The target was a RimJ/RimL family protein N-acetyltransferase from Actinomycetes.

Target sequence: MSLICPGDRLETDRLVLRARSSDEAAVYRQLWTERDPRVPAHRRVDADGRPTVEEIAARIDAEAGNPGPRLLAVERKDVGDVIGYCGLTNRSDGPSDEPELAYELLRAVHGTGYATEAAAAVVAWADAAGVARLWAGVWDWNVASRRVLAKLGFRETGQVERKSVHGLSLLTVRER

Starting binder sequence: MARILQKTSNMAAVLVQLDSGDILLYDREFDVFVPFRVIPLNGGRSPDDFVEEPNPDLTPSASDIAEARRAVEELRRR

Predicted structure:
Amino acid sequence: MSLICPGDRLETDRLVLRARSSDEAAVYRQLWTERDPRVPAHRRVDADGRPTVEEIAARIDAEAGNPGPRLLAVERKDVGDVIGYCGLTNRSDGPSDEPELAYELLRAVHGTGYATEAAAAVVAWADAAGVARLWAGVWDWNVASRRVLAKLGFRETGQVERKSVHGLSLLTVRER
Amino acid sequence: MARILQKTSNMAAVLVQLDSGDILLYDREFDVFVPFRVIPLNGGRSPDDFVEEPNPDLTPSASDIAEARRAVEELRRR
Repeated sequence: MSLICPGDRLETDRLVLRARSSDEAAVYRQLWTERDPRVPAHRRVDADGRPTVEEIAARIDAEAGNPGPRLLAVERKDVGDVIGYCGLTNRSDGPSDEPELAYELLRAVHGTGYATEAAAAVVAWADAAGVARLWAGVWDWNVASRRVLAKLGFRETGQVERKSVHGLSLLTVRER
Repeated sequence: MARILQKTSNMAAVLVQLDSGDILLYDREFDVFVPFRVIPLNGGRSPDDFVEEPNPDLTPSASDIAEARRAVEELRRR
């Protein structure tokens, strides 16, 4: 079964989740610059300054042609700014109808409940669409994200998917 | 023949050992292979008991990357 992202937008009390625009690439690049040093180096801005805003914009434009699950822009209603992304991605080694939840918000808005609010809207959409199971991976040291996942009903499976000098990659699951 | 040492269930990260013994991590989000190595735990009593880490001294050839990519693609077909 192919998962279809909403063609419309999701709304919460404070947020709009909608398709990302390449005009917002600088916001998504700012996420790269803010990533914790424990994140593997190839997932952070490198010594040559990559990914550039232009490279991120190009990826967003390429993504726009794809029909499957996607990461959505998270926009604040009262400010009108994009503060990060939240959405679903495909899993490569499981059923296509069991996607992975992913989200990342700018540091400036951490501790506001926005991540939980945005992810809850995506989870509610997935429930209404009949998705039986959602997955998420999280580094063991990322306590804030583990708390968001727990609030959304994800449980840590006890599986460690990676043992790395960067930490332990924990597998979590939410069943509808 | 290259073999898979470790993978996440979503295949976002796949650790591949080449015939040479060299190790590459496949990162699905960027479609890149990053040089890695493994540090055995418990004296190497179990080949699956290790910690992974980057290996910045390794520069994989195009042939190495092609070998690793074939292994990842074969894994996807299973």

All structures and effects on binding described here were computed from predictions of the interface, and none was measured.

## Candidate 1: Glu52Arg

The starting design served as the first template. Its Glu52, in the fifth strand, formed a salt bridge with the target's Arg162, lay against Ser164, and paired backbone to backbone with Lys163 and Val165. With arginine there, the design was expected to be a much weaker binder, and the template was kept. The complex could not be modelled reliably. Reversing the charge probably turned attraction to Arg162 into repulsion, right where the two backbones met.

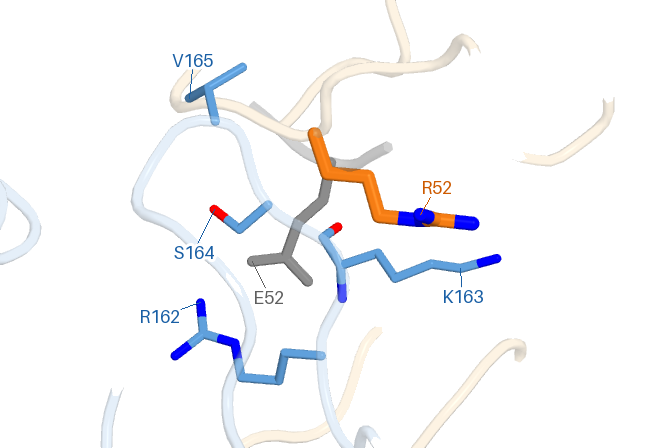
Glu52Arg is laid onto the template's pose beside target Arg162, Lys163, Ser164 and Val165, with the old side chain gray, the new one orange and target residues blue. In every panel, a dashed line is a polar contact in that particular model; only those that persist from model to model count as bonds in the text.

## Candidate 2: Asp49Asn

Asp49, in a binder loop, made a salt bridge with the target's Lys163. Replacing it with asparagine left the expected binding strength about the same, so the template stood. Asn49 hydrogen-bonded to the same lysine, suggesting that a neutral polar partner was enough here.

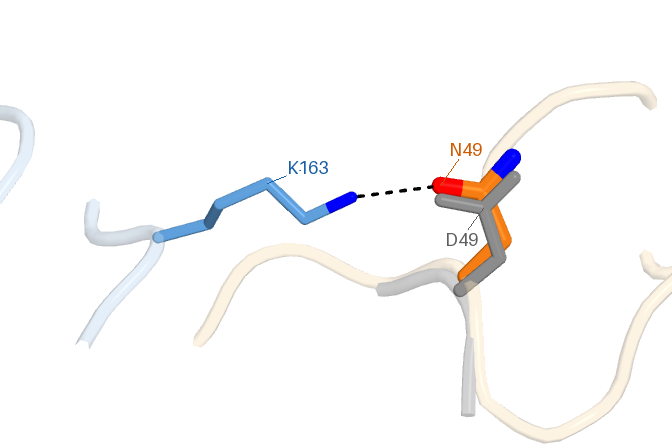
Asp49Asn is shown with target Lys163.

## Candidate 3: Glu53Tyr

Glu53, in the binder's fifth strand, rested against the target's Val165. The tyrosine candidate was expected to bind about as well as the template and was not adopted. Tyr53 also lay against Val165, while binder Val51 lost its contact with that residue and binder Arg28 lost a hydrogen bond to target Ser92. The ring apparently offered little beyond what glutamate's carbon chain already provided.

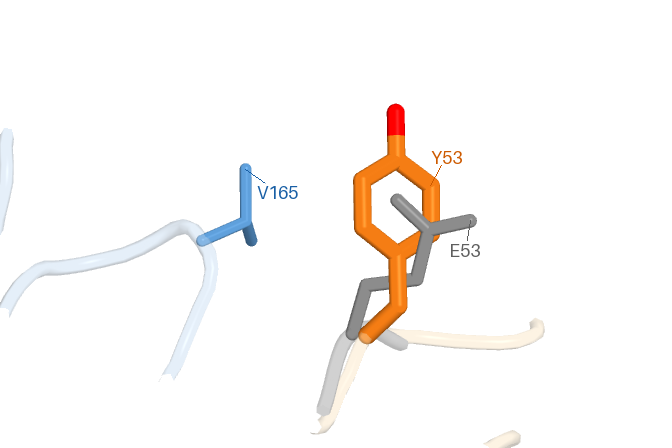
Glu53Tyr is shown with target Val165.

## Candidate 4: Leu25Val

Leu25, in the binder's third strand, only grazed the target's His42 and Arg162. Valine gave what was expected to be a weaker binder, and it was dropped. Val25 kept just a faint contact with Arg162. Elsewhere, binder Asp27 settled against target Arg43, while binder Met11 and Arg28 lost contacts with target Asp93 and Ser92, respectively. The shorter side chain may have filled the space beside Arg162 less well, though such light contacts made this uncertain.

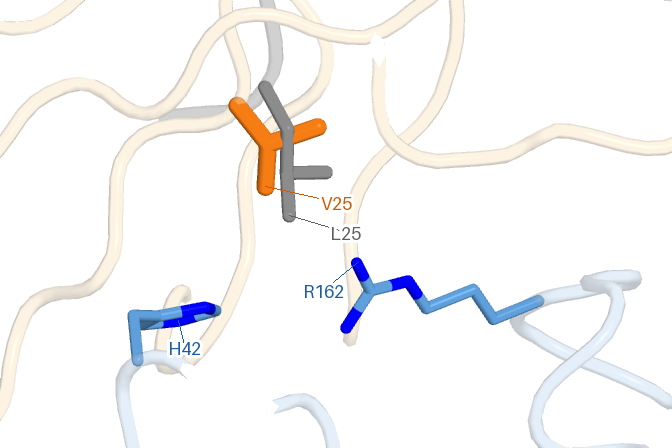
Leu25Val is shown with target His42 and Arg162.

## Candidate 5: Thr8Gln

Thr8, in the loop after the binder's first strand, nestled against Glu161 and Arg162 on a target strand. A weaker binder was expected from the glutamine replacement, which left the template in place. No dependable arrangement of the two proteins emerged. Compact, branched threonine may have fitted a space that the longer, more flexible glutamine could not.

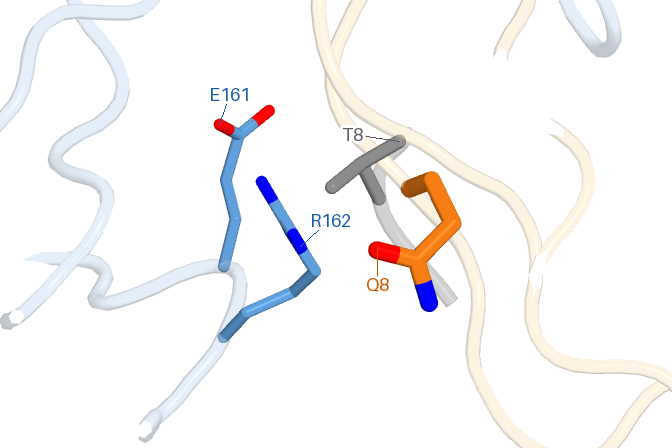
Thr8Gln is shown with target Glu161 and Arg162.

## Candidate 6: Asn10Leu

In the same binder loop, Asn10 hydrogen-bonded to the target's Glu100, lay against Arg91 and reached Ser92 through a backbone hydrogen bond. The leucine candidate was expected to be a weaker binder and was set aside. Its placement on the target was too uncertain to read contacts from. Leucine is similar in size to asparagine, but its side chain cannot hydrogen-bond, so it probably left Glu100 facing an unsuitable nonpolar neighbor.

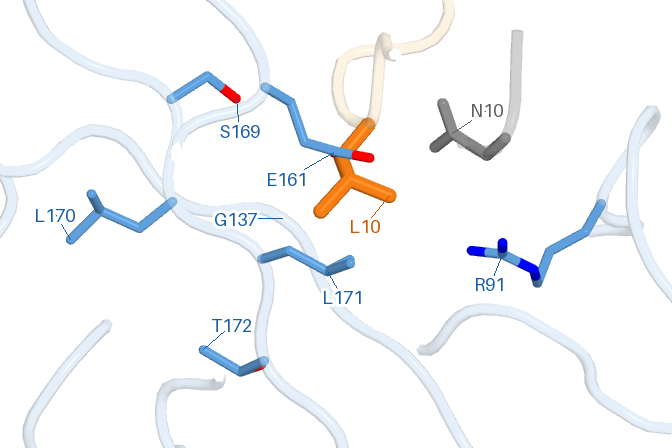
Asn10Leu is laid onto the template's pose among target Arg91, Gly137, Glu161, Ser169, Leu170, Leu171 and Thr172.

## Candidate 7: Phe30Met

Phe30, in the loop after the binder's third strand, pressed against the target's helical Trp32 and loop residue Arg43. Methionine produced an expected stronger binder, which became the template. Met30 stayed against Trp32, and binder Asp27 now lay against Arg43. A flexible hydrophobic chain may have fitted beside the tryptophan more easily than a rigid ring. Binder Met11 and Arg28 lost their contacts with target Asp93 and Ser92. The same shifts at Asp27, Met11 and Arg28 had accompanied Leu25Val, so they could not by themselves explain either result.

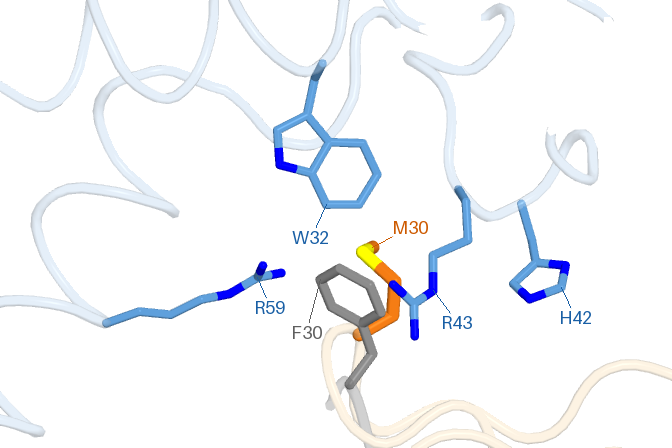
Phe30Met is shown with target Trp32, His42, Arg43 and Arg59.

## Candidate 8: Arg28Glu

In the new template, the binder's loop residue Arg28 made only slight contact with the target's Asn90. Switching to glutamate was expected to make the binder neither stronger nor weaker, and arginine was retained. Glu28 hydrogen-bonded to target Ser92, while binder Asp27 stopped packing against target Arg43. Either charge seemed acceptable, perhaps because these nearby target residues were polar but uncharged.

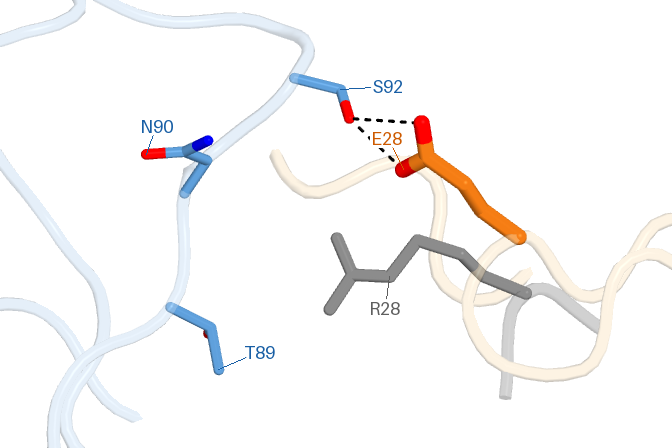
Arg28Glu is shown with target Thr89, Asn90 and Ser92.

## Candidate 9: Ala13Gln

Ala13, in the binder's second strand, sat against the target's Arg162. With glutamine, the design was expected to be a comparable binder, and the template did not change. Gln13 kept the contact and added a hydrogen bond to Arg162. That bond may merely have repaid the cost of immobilizing a long side chain and separating it from water.

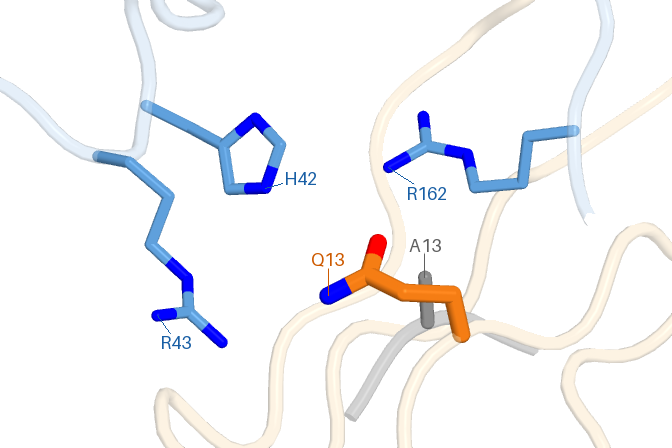
Ala13Gln is shown with target His42, Arg43 and Arg162.

## Candidate 10: Phe50Tyr

Phe50, in the binder's fifth strand, just brushed the target's Lys163. The tyrosine version was expected to be a weaker binder and was not carried forward. Tyr50 had the same marginal contact, so the interface did not explain the loss. The added hydroxyl might have been awkward within the binder's own fold.

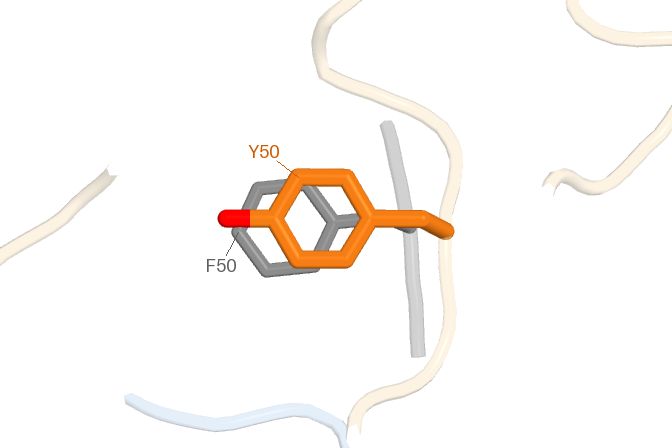
Phe50Tyr is shown with no target residue close enough to be drawn.

## Candidate 11: Phe36Tyr

Phe36, in the binder's fourth strand, lightly touched the target's Arg162 and His166. Tyrosine here was expected to make a stronger binder, and this candidate took over as the template, carrying Met30 with it. Tyr36 hydrogen-bonded to His166, and binder Val51 gained a contact with target Lys163. The ring was probably already positioned so that a hydroxyl could reach the histidine, whereas the same replacement at position 50 had found no target partner.

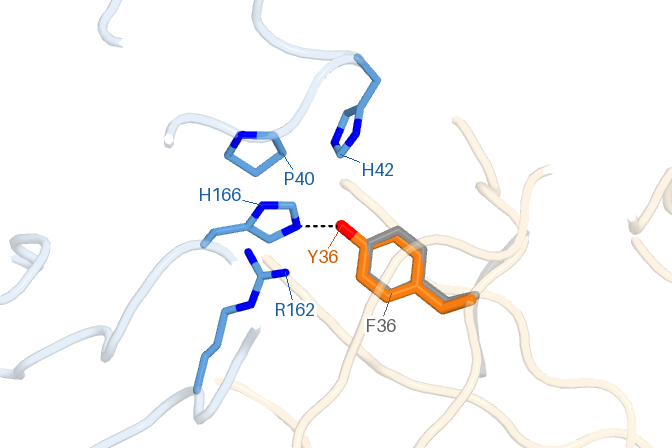
Phe36Tyr is shown with target Pro40, His42, Arg162 and His166.

## Candidate 12: Ser9His

Ser9, between binder loop residues Thr8 and Asn10, hydrogen-bonded to the target's Arg91 and Glu161 and also held Glu161 through a backbone hydrogen bond. The histidine candidate was expected to be a stronger binder and became the template, keeping Met30 and Tyr36. His9 gave up serine's side-chain bonds but preserved the backbone one. It hydrogen-bonded to target Trp135 and lay against both Trp135 and Leu171, while binder Glu52 gained packing against target Arg162. The polar ring likely helped by covering a hydrophobic patch beyond serine's reach while still forming a hydrogen bond.

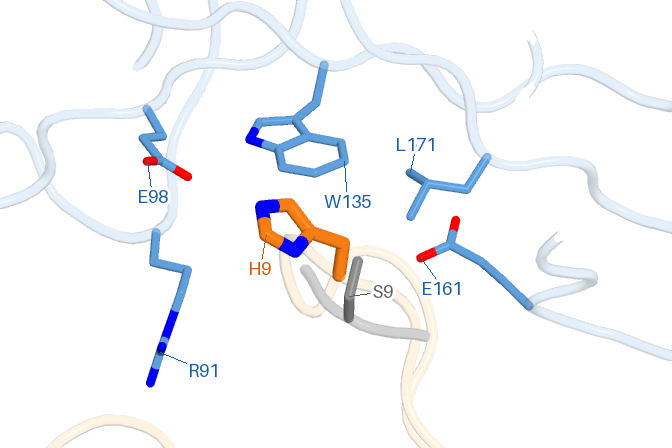
Ser9His is shown with target Arg91, Glu98, Trp135, Glu161 and Leu171.

## Candidate 13: Leu41Val

The binder's loop residue Leu41 had a glancing contact with the target's Lys163. Expected binding was essentially unchanged with valine, so leucine stayed. Val41 had no consistent target contact. Binder Asp49 lost its salt bridge to Lys163, and binder Glu52 its packing against target Arg162. As with Asp49Asn, the bridge to Lys163 appeared dispensable.

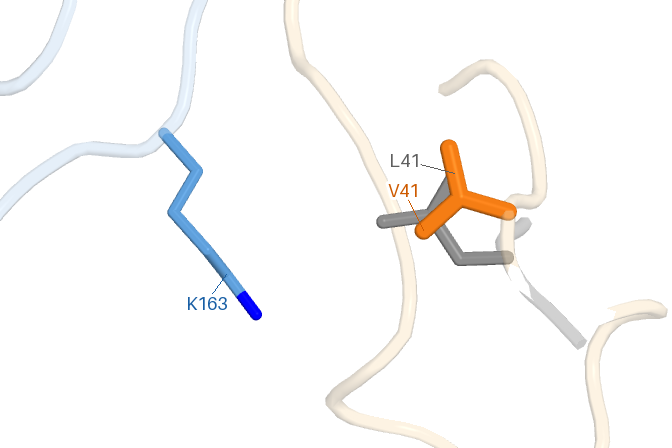
Leu41Val is shown with target Lys163.

## Candidate 14: Gln6Asn

Gln6, in the binder's first strand, skimmed the target's Glu161, Arg162 and Lys163. Shortening it to asparagine yielded an expected weaker binder, and the template was retained. Asn6 no longer reliably reached the target. Binder His9 also lost its hydrogen bond to target Trp135, and binder Met30 lost a contact it had by then made with target Arg59. Glutamine may have helped seat the strand and the following loop, despite touching the target so lightly.

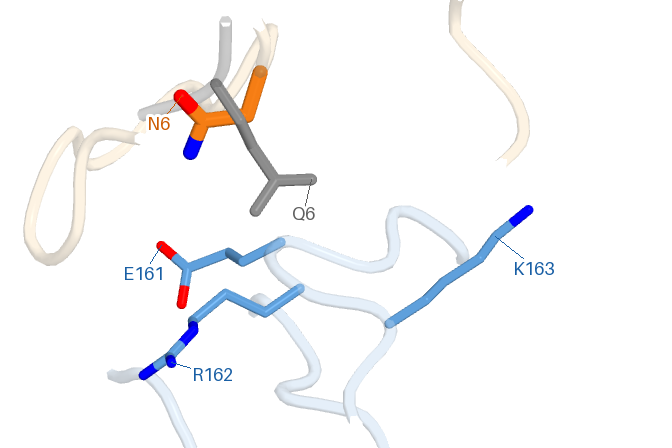
Gln6Asn is shown with target Glu161, Arg162 and Lys163.

## Candidate 15: Ile65Val

Ile65, in the binder's helix, had no lasting contact with the target. The valine candidate was expected to be a binder of similar strength and was not taken up. Val65 likewise stayed off the interface, where losing a methyl group presumably mattered little.

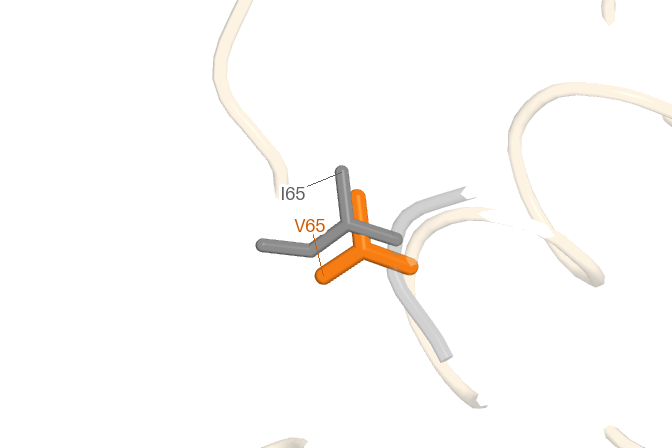
Ile65Val is shown with no target residue close enough to be drawn.

## Candidate 16: Gln17Glu

Gln17, in the binder's second strand, did not consistently touch the target. No appreciable change in binding was expected from glutamate, and the template remained. Glu17 found no regular partner either, so its charge was probably too remote to matter.

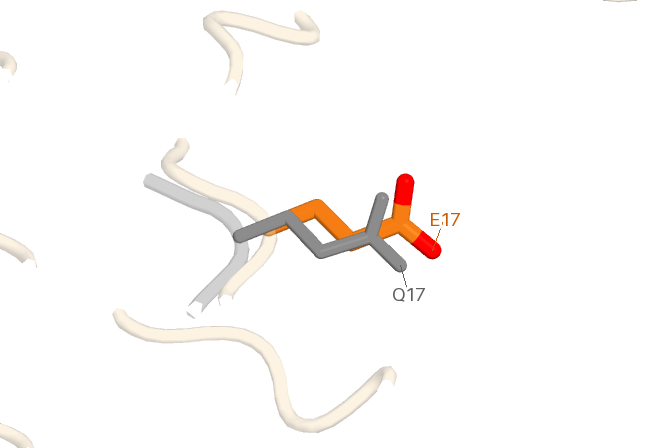
Gln17Glu is shown with no target residue close enough to be drawn.

## The resulting design

The best design was candidate 12, combining Phe30Met, Phe36Tyr and Ser9His. It was expected to be a much stronger binder than the starting design, and its interface was predicted with confidence.

Final binder sequence: MARILQKTHNMAAVLVQLDSGDILLYDREMDVFVPYRVIPLNGGRSPDDFVEEPNPDLTPSASDIAEARRAVEELRRR

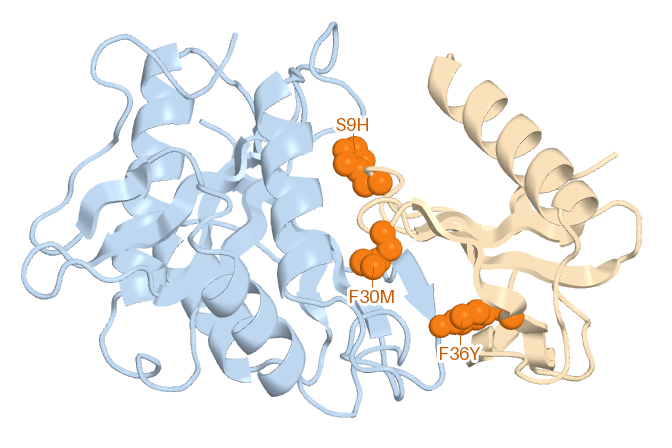
The whole final complex is shown with the target pale blue, the binder pale orange and the side chains that differ from the start as orange spheres.

## What the predictions favored

Along the target's stretch from Glu161 to His166, the predictions favored backbone pairing with the binder's fifth strand and an acidic Glu52 facing Arg162. Binder Tyr36 added a hydrogen bond to His166, and leucine was preferred to valine at binder position 25, beside Arg162.

In the binder's first loop, they favored compact Thr8 against target Glu161 and Arg162, the polar ring of His9 on Trp135 and Leu171, and Asn10 as a hydrogen-bonding partner for Glu100. Around target Trp32, Arg43 and Arg59, they favored the flexible, hydrophobic Met30. Nearby, binder Asp27 and Glu29 formed salt bridges with Arg43 in the final model, although neither was varied.

The predictions argued against a positive charge at binder position 52, a longer side chain at 8, a nonpolar one at 10, shorter ones at 6 and 25, and an added hydroxyl at 50. The replacements tried at 13, 17, 28, 41, 49, 53 and 65 made little predicted difference. Overall, they favored side chains that fitted the target's exposed Trp32, Trp135 and His166 while preserving the polar contacts with Glu100 and Arg162.